# Side-chain replacements in a minibinder against a bacterial four-helix bundle

The site on this bacterial four-helix bundle protein poses a problem of mixed chemistry. Aromatic and aliphatic side chains lie among hydroxyl groups and charges, so a binder must cover nonpolar surface without leaving polar groups unpartnered.

The target sequence is: MILTNNSKLISNNHNLNLKSDLKYRSYHFSLSIINFVSNFPSKRVYWIISDQLLRAALSVGANIIEAKASSSKKDFINYFQISLKSANETEYWLSLLKDSNLVDSSKVVDLTREIKEIGKMLGSSLLTMKGKKF

The starting design, a 91-residue helical minibinder, is: SDDEELEEQIQQRRLISRLLSRPGGSGPAAFYEIVFEYLKAKIKKLEKKLKELKKKVSPDNPEFKKVEKQFKSLKRIAKKVKKELEELKKN

The predicted pose of the binder on its target:
């Protein structure tokens, strides 16, 4: 994910530590979701969906930060699992907005791509930490 | 203004730097605190923009209505983030 303003999010080195990337990406994703929902029409269906989308999206970043602060592998895994569940929930609400035509699908595409990538990173880290292989 | 947008970007980078630098946390509350500070700053900027627009245009002006809608929406979002933060601090 590359930030759109004057910031450069990625240094072109895909060998970057996934843990470091996740904190930065999840924070920026949360800001993108906040901006996205702040432009919703003032109608009840939008309030309901934005409330759920915000809760799920912020939980992704919050639990990544909590995992990074933990001192045990068991707690680290637990917080990453909560974060991954929240990423799946976020993707669900974005898909609902797209499929229901409540928002322009072009505005959802980049957000969906980013949360899918964050979810892949969480899942890969969990597999590695649990010692599982394909 | 362009200067105000640059200052907001600098503030955002400082908040991100603090988030990325935290060695240990007070739990998820730290994340919500940083998000809440971002929201407060953005709400203050929109409030200033509304005051300036009031000097130039009527409340029926499309730009005024757009900024006012975003201002109200962000205030509601900030209340929700603050509520989550307070709930997390109880535990």
């Amino acid at each position: 994910m590359i930030l759109t303003n004057n910031s450069k999010l990625i240094s072109n080195n895909h060998n970057l530590n996934l843990k470091s990337d996740l904190k930065y990406r999840s924070y920026h994703f949360s800001l993108s979701i906040i901006n996205f929902v702040s432009n919703f029409p003032s109608k009840r269906v939008y309030w309901i969906i934005s409330d759920q989308l915000l809760r799920a999206a912020l939980s992704v970043g919050a639990n990544i930060i909590e995992a990074k602060a933990s001192s045990s592998k068991k707690d680290f895994i637990n917080y990453f699992q909560i974060s991954l569940k929240s990423a799946n929930e976020t993707e669900y609400w974005l898909s609902l907005l797209k499929d229901s035509n409540l928002v322009d699908s072009s505005k959802v595409v980049d957000l969906t791509r980013e949360i899918k990538e964050i979810g892949k990173m969480l899942g890969s880290s969990l597999l590695t930490m649990k010692g599982k292989k394909f | 203004s362009d200067d105000e947008e640059l200052e907001e970007q600098i503030q955002q980078r400082r908040l991100i730097s603090r988030l990325l630098s935290r060695p240990g946390g007070s739990g998820p509350a730290a994340f919500y605190e940083i998000v809440f500070e971002y929201l407060k700053a953005k709400i203050k900027k929109l409030e200033k923009k509304l005051k300036e627009l009031k000097k130039k245009v009527s409340p029926d002006n499309p730009e005024f209505k757009k900024v006012e809608k975003q201002f109200k929406s962000l205030k509601r979002i900030a209340k929700k983030v603050k509520k989550e933060l307070e709930e997390l601090k109880k535990n």

Every structure and outcome here reflects a computer model's picture of the interface, and none is a laboratory measurement. Each variant is made from the running best and compared with it, and replacements always refer to the binder.

## 1. I77L and K80R

In the binder's third helix, I77 rests against target S38 and L54, while K80 forms a salt bridge with target D51. With I77L and K80R together, predicted affinity is lowered. No reliable bound arrangement emerges, and the effects of these two conservative replacements cannot be separated here.

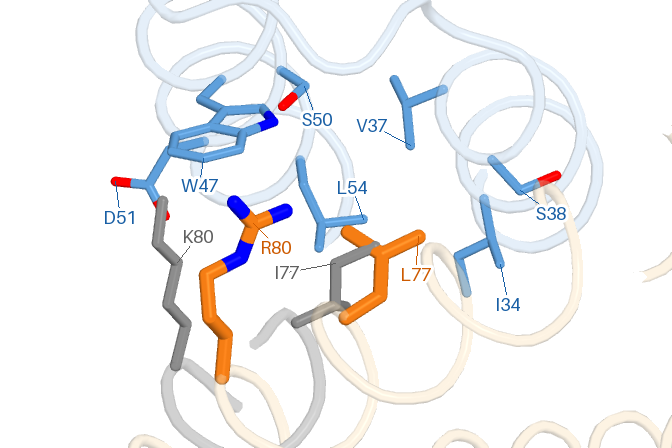
I77L and K80R near target S38, D51 and L54, with old side chains gray, new ones orange and target residues blue. Dashes in these pictures mark polar contacts in a single prediction; only those that persist from model to model count as bonds in the text.

## 2. S73K

Binder S73, in the same helix, lies against target S38. The predicted change in binding for S73K is a decrease. The complex is not confidently placed, perhaps because a long, charged lysine fits poorly where serine sat.

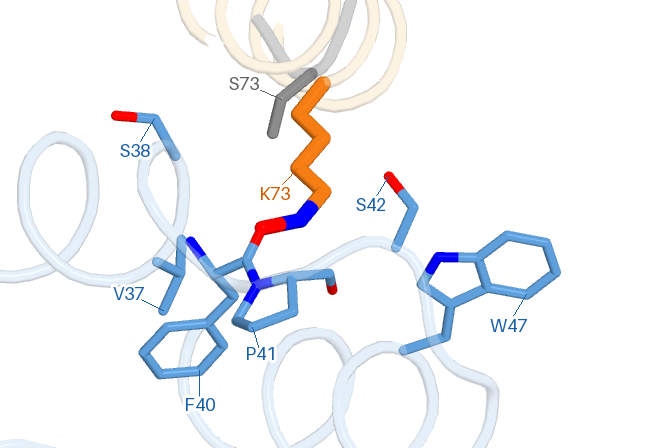
S73K with target V37, S38 and W47.

## 3. G27S and L39Y

In the second helix, the backbone of binder G27 hydrogen-bonds to target E66, and binder L39 grazes target I34. For the G27S and L39Y variant, predicted affinity falls sharply. The binding geometry becomes uncertain. Both replacements add bulk, and either could obstruct a close approach.

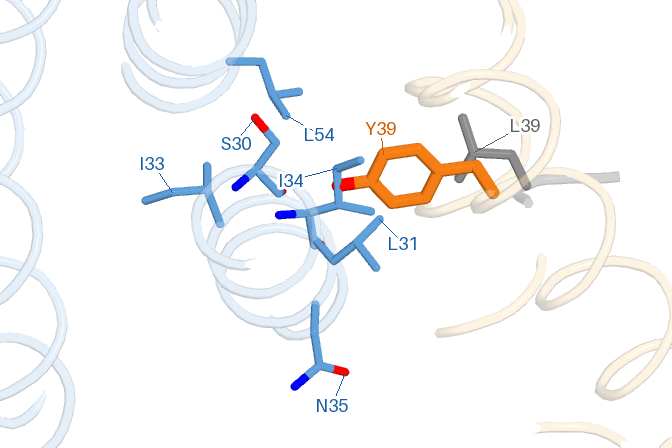
L39Y, overlaid on the earlier pose, with target L31, I34 and N35.

## 4. I77L

I77L now alters only the binder's contact with target S38 and L54. It is a predicted setback for binding, again without a dependable pose. Leucine matches isoleucine in size but branches further from the backbone, so shape probably matters here.

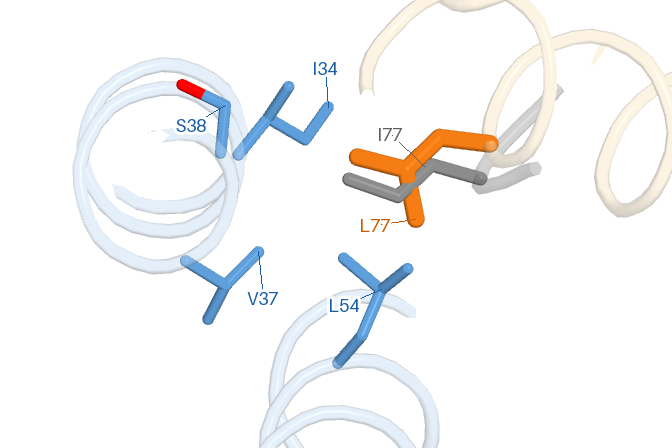
I77L with target I34, S38 and L54.

## 5. L20Y

Consider L20Y, at a first-helix leucine that touches target K23 and Y24. Predicted affinity is neither raised nor lowered. Tyrosine keeps K23, lies against target S20 and hydrogen-bonds to its backbone, but gives up Y24. The exchange appears even, and L20 stays.

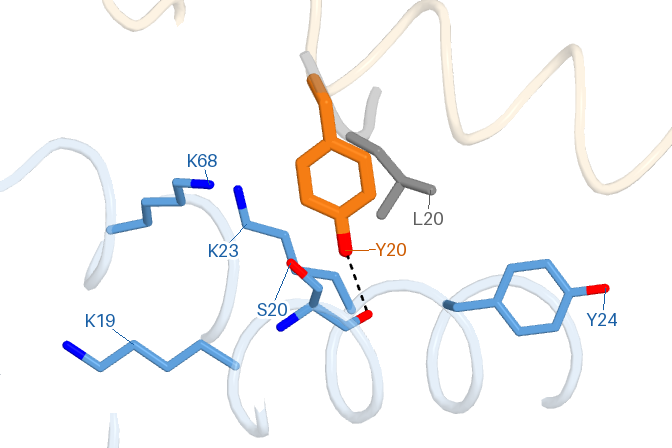
L20Y with target S20, K23 and Y24.

## 6. R76E

R76E reverses the charge of a third-helix residue lying against target W47. The predicted change in binding is negligible. Glutamate finds no steady partner, suggesting that the arginine contact contributes little. The replacement is not retained.

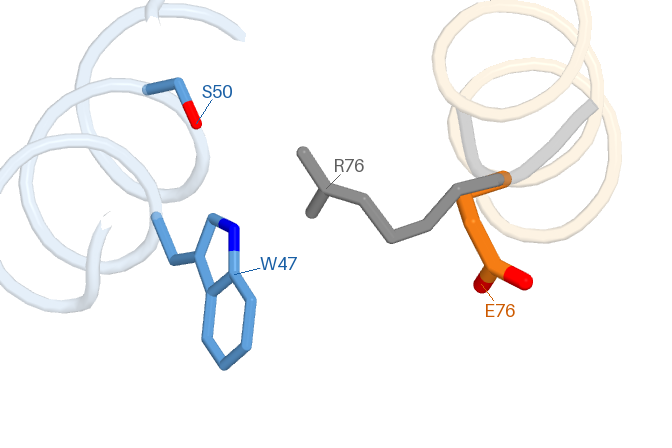
R76E with target W47 and S50.

## 7. L15Y and L39Y

Binder L15 and L39 only brush target Y27 and I34, respectively. For the L15Y and L39Y variant, predicted affinity falls steeply, and no convincing complex forms. L39Y is shared with variant 3, which makes crowding there a plausible cause, although it is never tested alone.

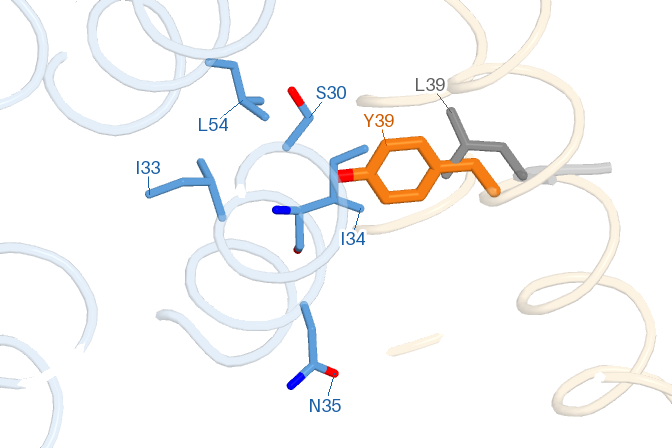
L39Y, overlaid on the earlier pose, with target I34, N35 and L54.

## 8. I77S

I77S puts a small polar residue in place of the isoleucine against target S38 and L54. It is a large predicted setback, with no trustworthy pose. Taken with I77L, this suggests that the position needs nonpolar bulk of a particular shape.

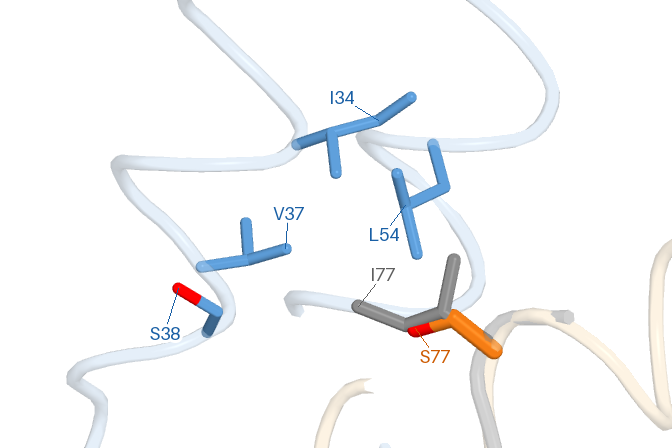
I77S, overlaid on the earlier pose, with target I34, S38 and L54.

## 9. V35P

Consider V35P, at a second-helix valine in slight contact with target Y27, I34 and L58. Predicted affinity is lowered, and the binder's placement is unresolved. Proline lacks the amide hydrogen used in helical bonding and may distort this helix.

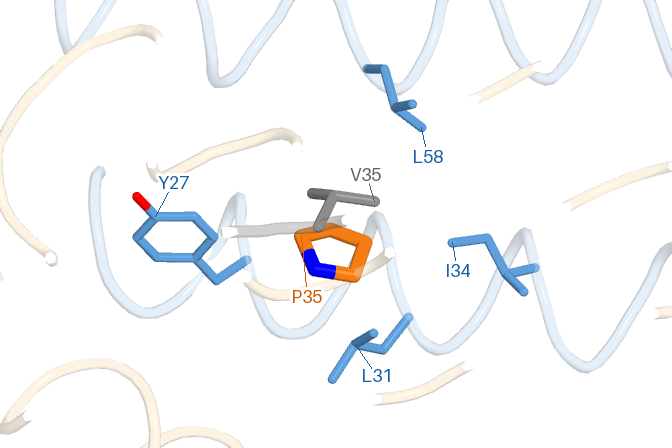
V35P with target Y27, I34 and L58.

## 10. I16F

I16F replaces a first-helix isoleucine that meets target Y24, Y27 and H28. The predicted change in binding is a large increase, and this variant becomes the running best.

Phenylalanine lies against target K23, Y24 and Y27, where its flat ring plausibly suits the tyrosines and the hydrocarbon stem of the lysine. Elsewhere, binder Q12 reaches target L31 and binder F31 reaches target S30, while binder L19 leaves target Y27.

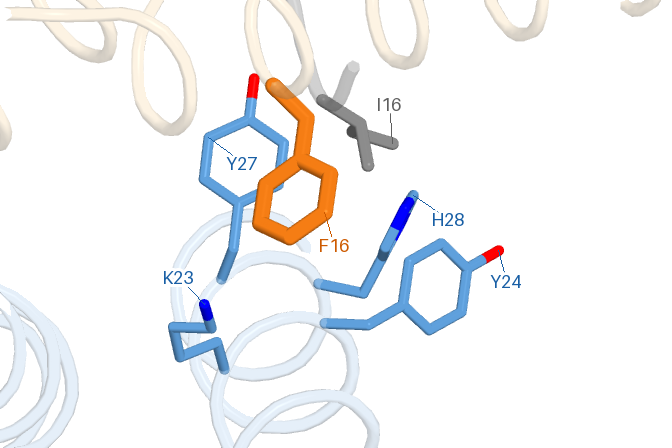
I16F with target K23, Y24, Y27 and H28.

## 11. L20A and V81E

Binder L20 now rests on target K23, and binder V81 skims target L58. For the L20A and V81E variant, predicted affinity falls. Both new residues make only marginal contact. Binder K69 gains target N39, but binder I77 loses target S38. Reduced cover of K23 or a charge beside nonpolar L58 could be responsible.

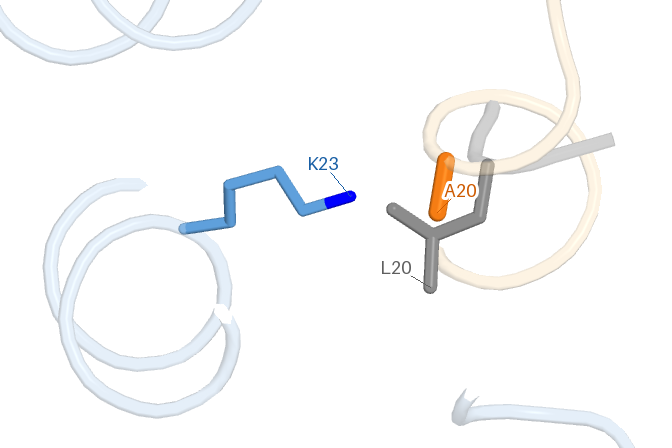
L20A with target K23.

## 12. Q12E

Q12E changes an amide to a carboxylate at a first-helix position touching target L31. It is a large predicted improvement for binding and is carried forward.

Glutamate hydrogen-bonds to target Y24 and H28 and lies against target Y27, H28 and L31, while its backbone also bonds to Y27. A carboxylate is a strong acceptor, which probably suits the neighbouring tyrosine and histidine donors.

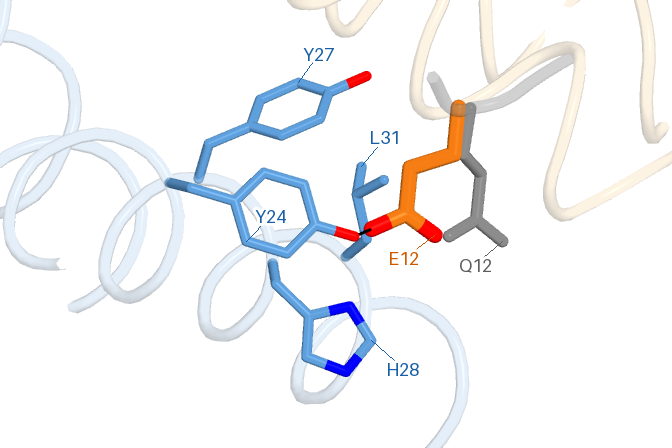
Q12E with target Y24, Y27, H28 and L31.

## 13. F31W and K80R

Consider F31W with K80R. Binder F31 sits among target Y27, S30, L58, G61, A62 and I65, and binder K80 pairs with target D51. Predicted affinity is lowered.

Arginine preserves the salt bridge. Tryptophan hydrogen-bonds to the backbone of target L58 but no longer packs with that residue or S30. The larger ring may fit less well, though its effect is not isolated.

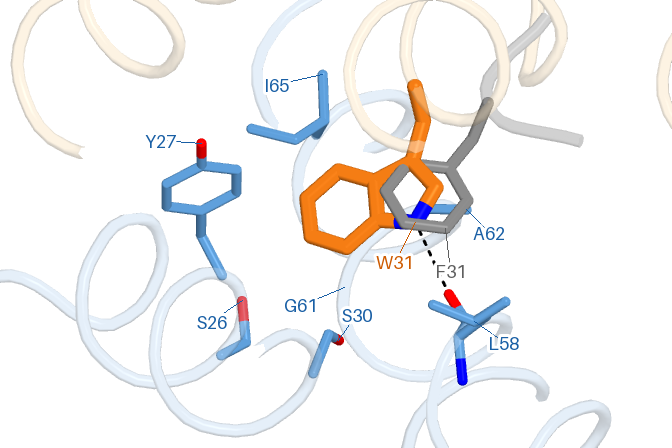
F31W with target Y27, S30, L58 and A62.

## 14. V35H

V35H replaces the valine that now lightly touches target I34 and L58. The predicted change in binding is a large decrease, with no settled pose. A larger polar ring may be hard to accommodate between these nonpolar residues.

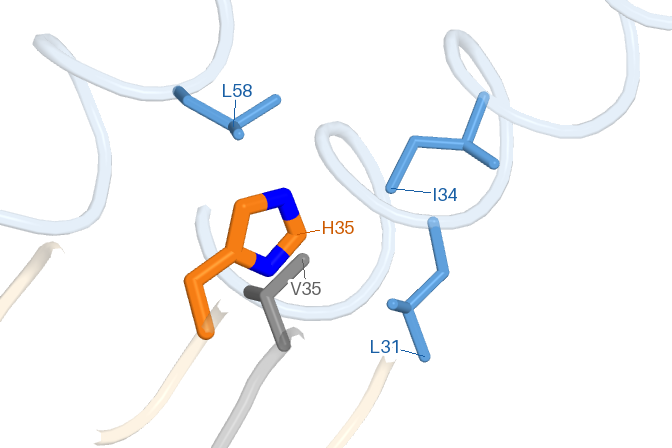
V35H, overlaid on the earlier pose, with target L31, I34 and L58.

## 15. P28K and F31Y

Binder P28 has only glancing contact with target A62 and E66, while binder F31 occupies the surface around target Y27, S30 and A62. For the P28K and F31Y variant, predicted affinity rises, and both replacements join the running best.

Lysine lies along target A62, E66 and Y79, hydrogen-bonds to target N63, and bonds through its backbone to E66. Tyrosine keeps most of the ring contacts and adds hydrogen bonds to target S30 and the backbone of target S26. Binder Q70 meets target S38 as binder I77 leaves it. Both replacements supply polar partners, so neither can take sole credit.

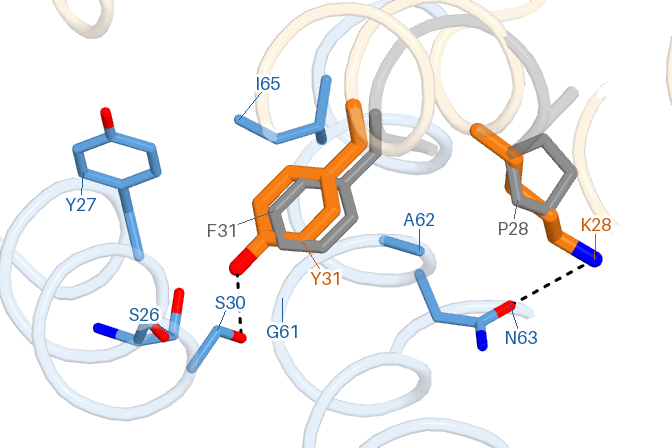
P28K and F31Y with target S26, S30, A62 and N63.

## 16. F16V

F16V shrinks the residue spanning target K23, Y24 and Y27. It is a predicted setback for binding. Valine reaches only Y27, binder E12 loses its contacts with that tyrosine, and binder Y31 no longer packs against target S30. The ring at position 16 seems to help seat its neighbours.

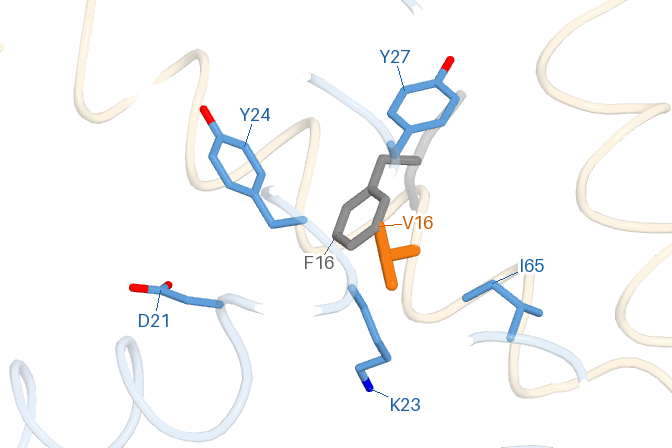
F16V with target K23, Y24 and Y27.

## 17. F16I and R76K

Consider F16I, at the same aromatic contact, with R76K, at an arginine that scarcely reaches target W47. Predicted affinity is lowered.

Isoleucine misses target K23, and the lysine has no steady partner. Binder E12 loses target Y27 and binder K42 loses a hydrogen bond to target N35, although binder V35 and I77 gain target Y27 and I34, respectively. Since R76E was neutral, F16I is the likelier cause.

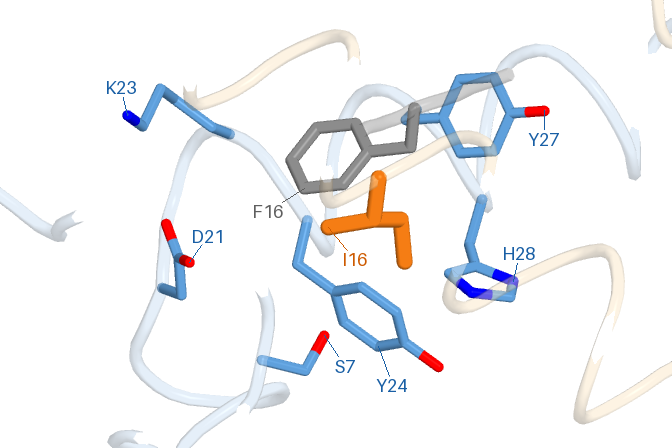
F16I with target K23, Y24, Y27 and H28.

## 18. F16I

F16I alone restores the starting residue beside target K23, Y24 and Y27. The predicted change in binding is a decrease. Binder V35 gains target Y27, but the K23 contact disappears, as do the hydrogen bonds from binder E12 to target Y24 and Y27 and the packing of binder Y31 on target S30. A branched aliphatic group apparently cannot stand in for the ring.

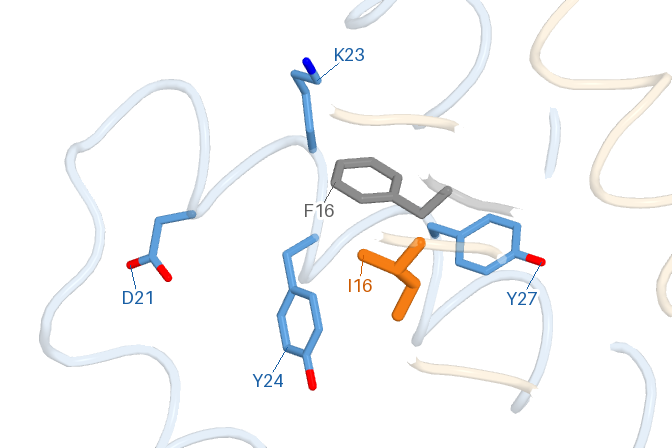
F16I with target D21, K23, Y24 and Y27.

## 19. K28R

Binder K28 contacts target A62, N63, E66 and Y79. For the K28R variant, predicted affinity stays level, and lysine is kept. Arginine retains A62 and E66, including the backbone hydrogen bond, but loses N63 and Y79, which suggests that those two contacts are dispensable. Binder I77 replaces binder Q70 against target S38.

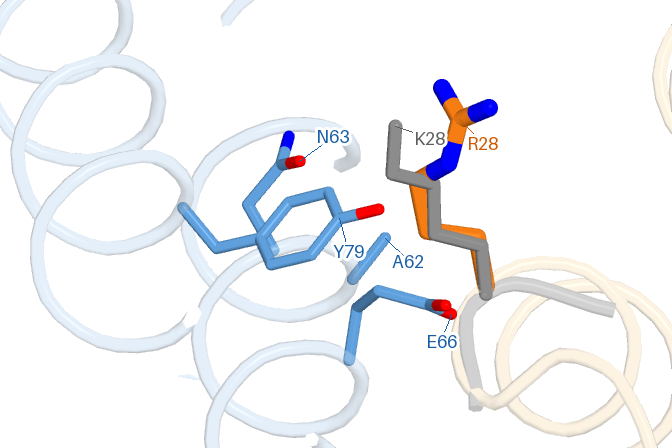
K28R with target A62, N63, E66 and Y79.

## What the target asks of a binder

The best design is variant 15, which carries Q12E, I16F, P28K and F31Y. Its interface is confidently modelled, and it is predicted to bind far better than the starting design.

Its sequence is: SDDEELEEQIQERRLFSRLLSRPGGSGKAAYYEIVFEYLKAKIKKLEKKLKELKKKVSPDNPEFKKVEKQFKSLKRIAKKVKKELEELKKN

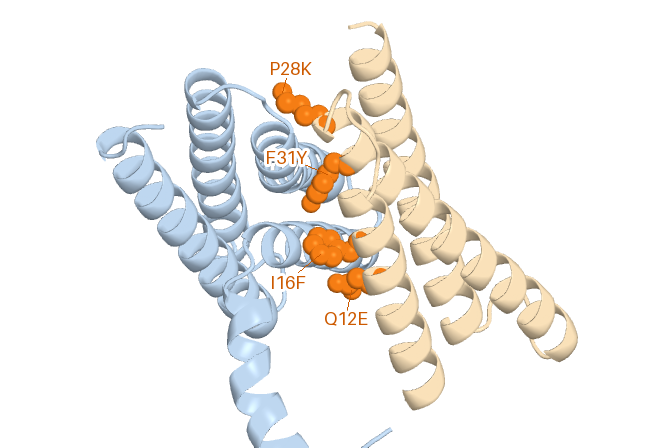
The final complex, with the target pale blue, the binder pale orange and the replaced side chains as orange spheres.

The predictions most clearly favor an aromatic ring at binder position 16, against target K23, Y24 and Y27, and a carboxylate at position 12, bonding to target Y24 and H28. They also favor, as a pair, a long basic residue at 28 beside target E66 and a tyrosine at 31 reaching target S26 and S30. Isoleucine is preferred at 77 against target L54, and the best design keeps the salt bridge from binder K80 to target D51. Position 20 tolerates tyrosine, and position 76 tolerates charge reversal.

The predictions disfavor valine or isoleucine at 16, proline or histidine at 35, lysine at 73, and leucine or serine at 77. Tryptophan at 31 and tyrosine at 39 also warrant caution, although each appears only alongside another replacement.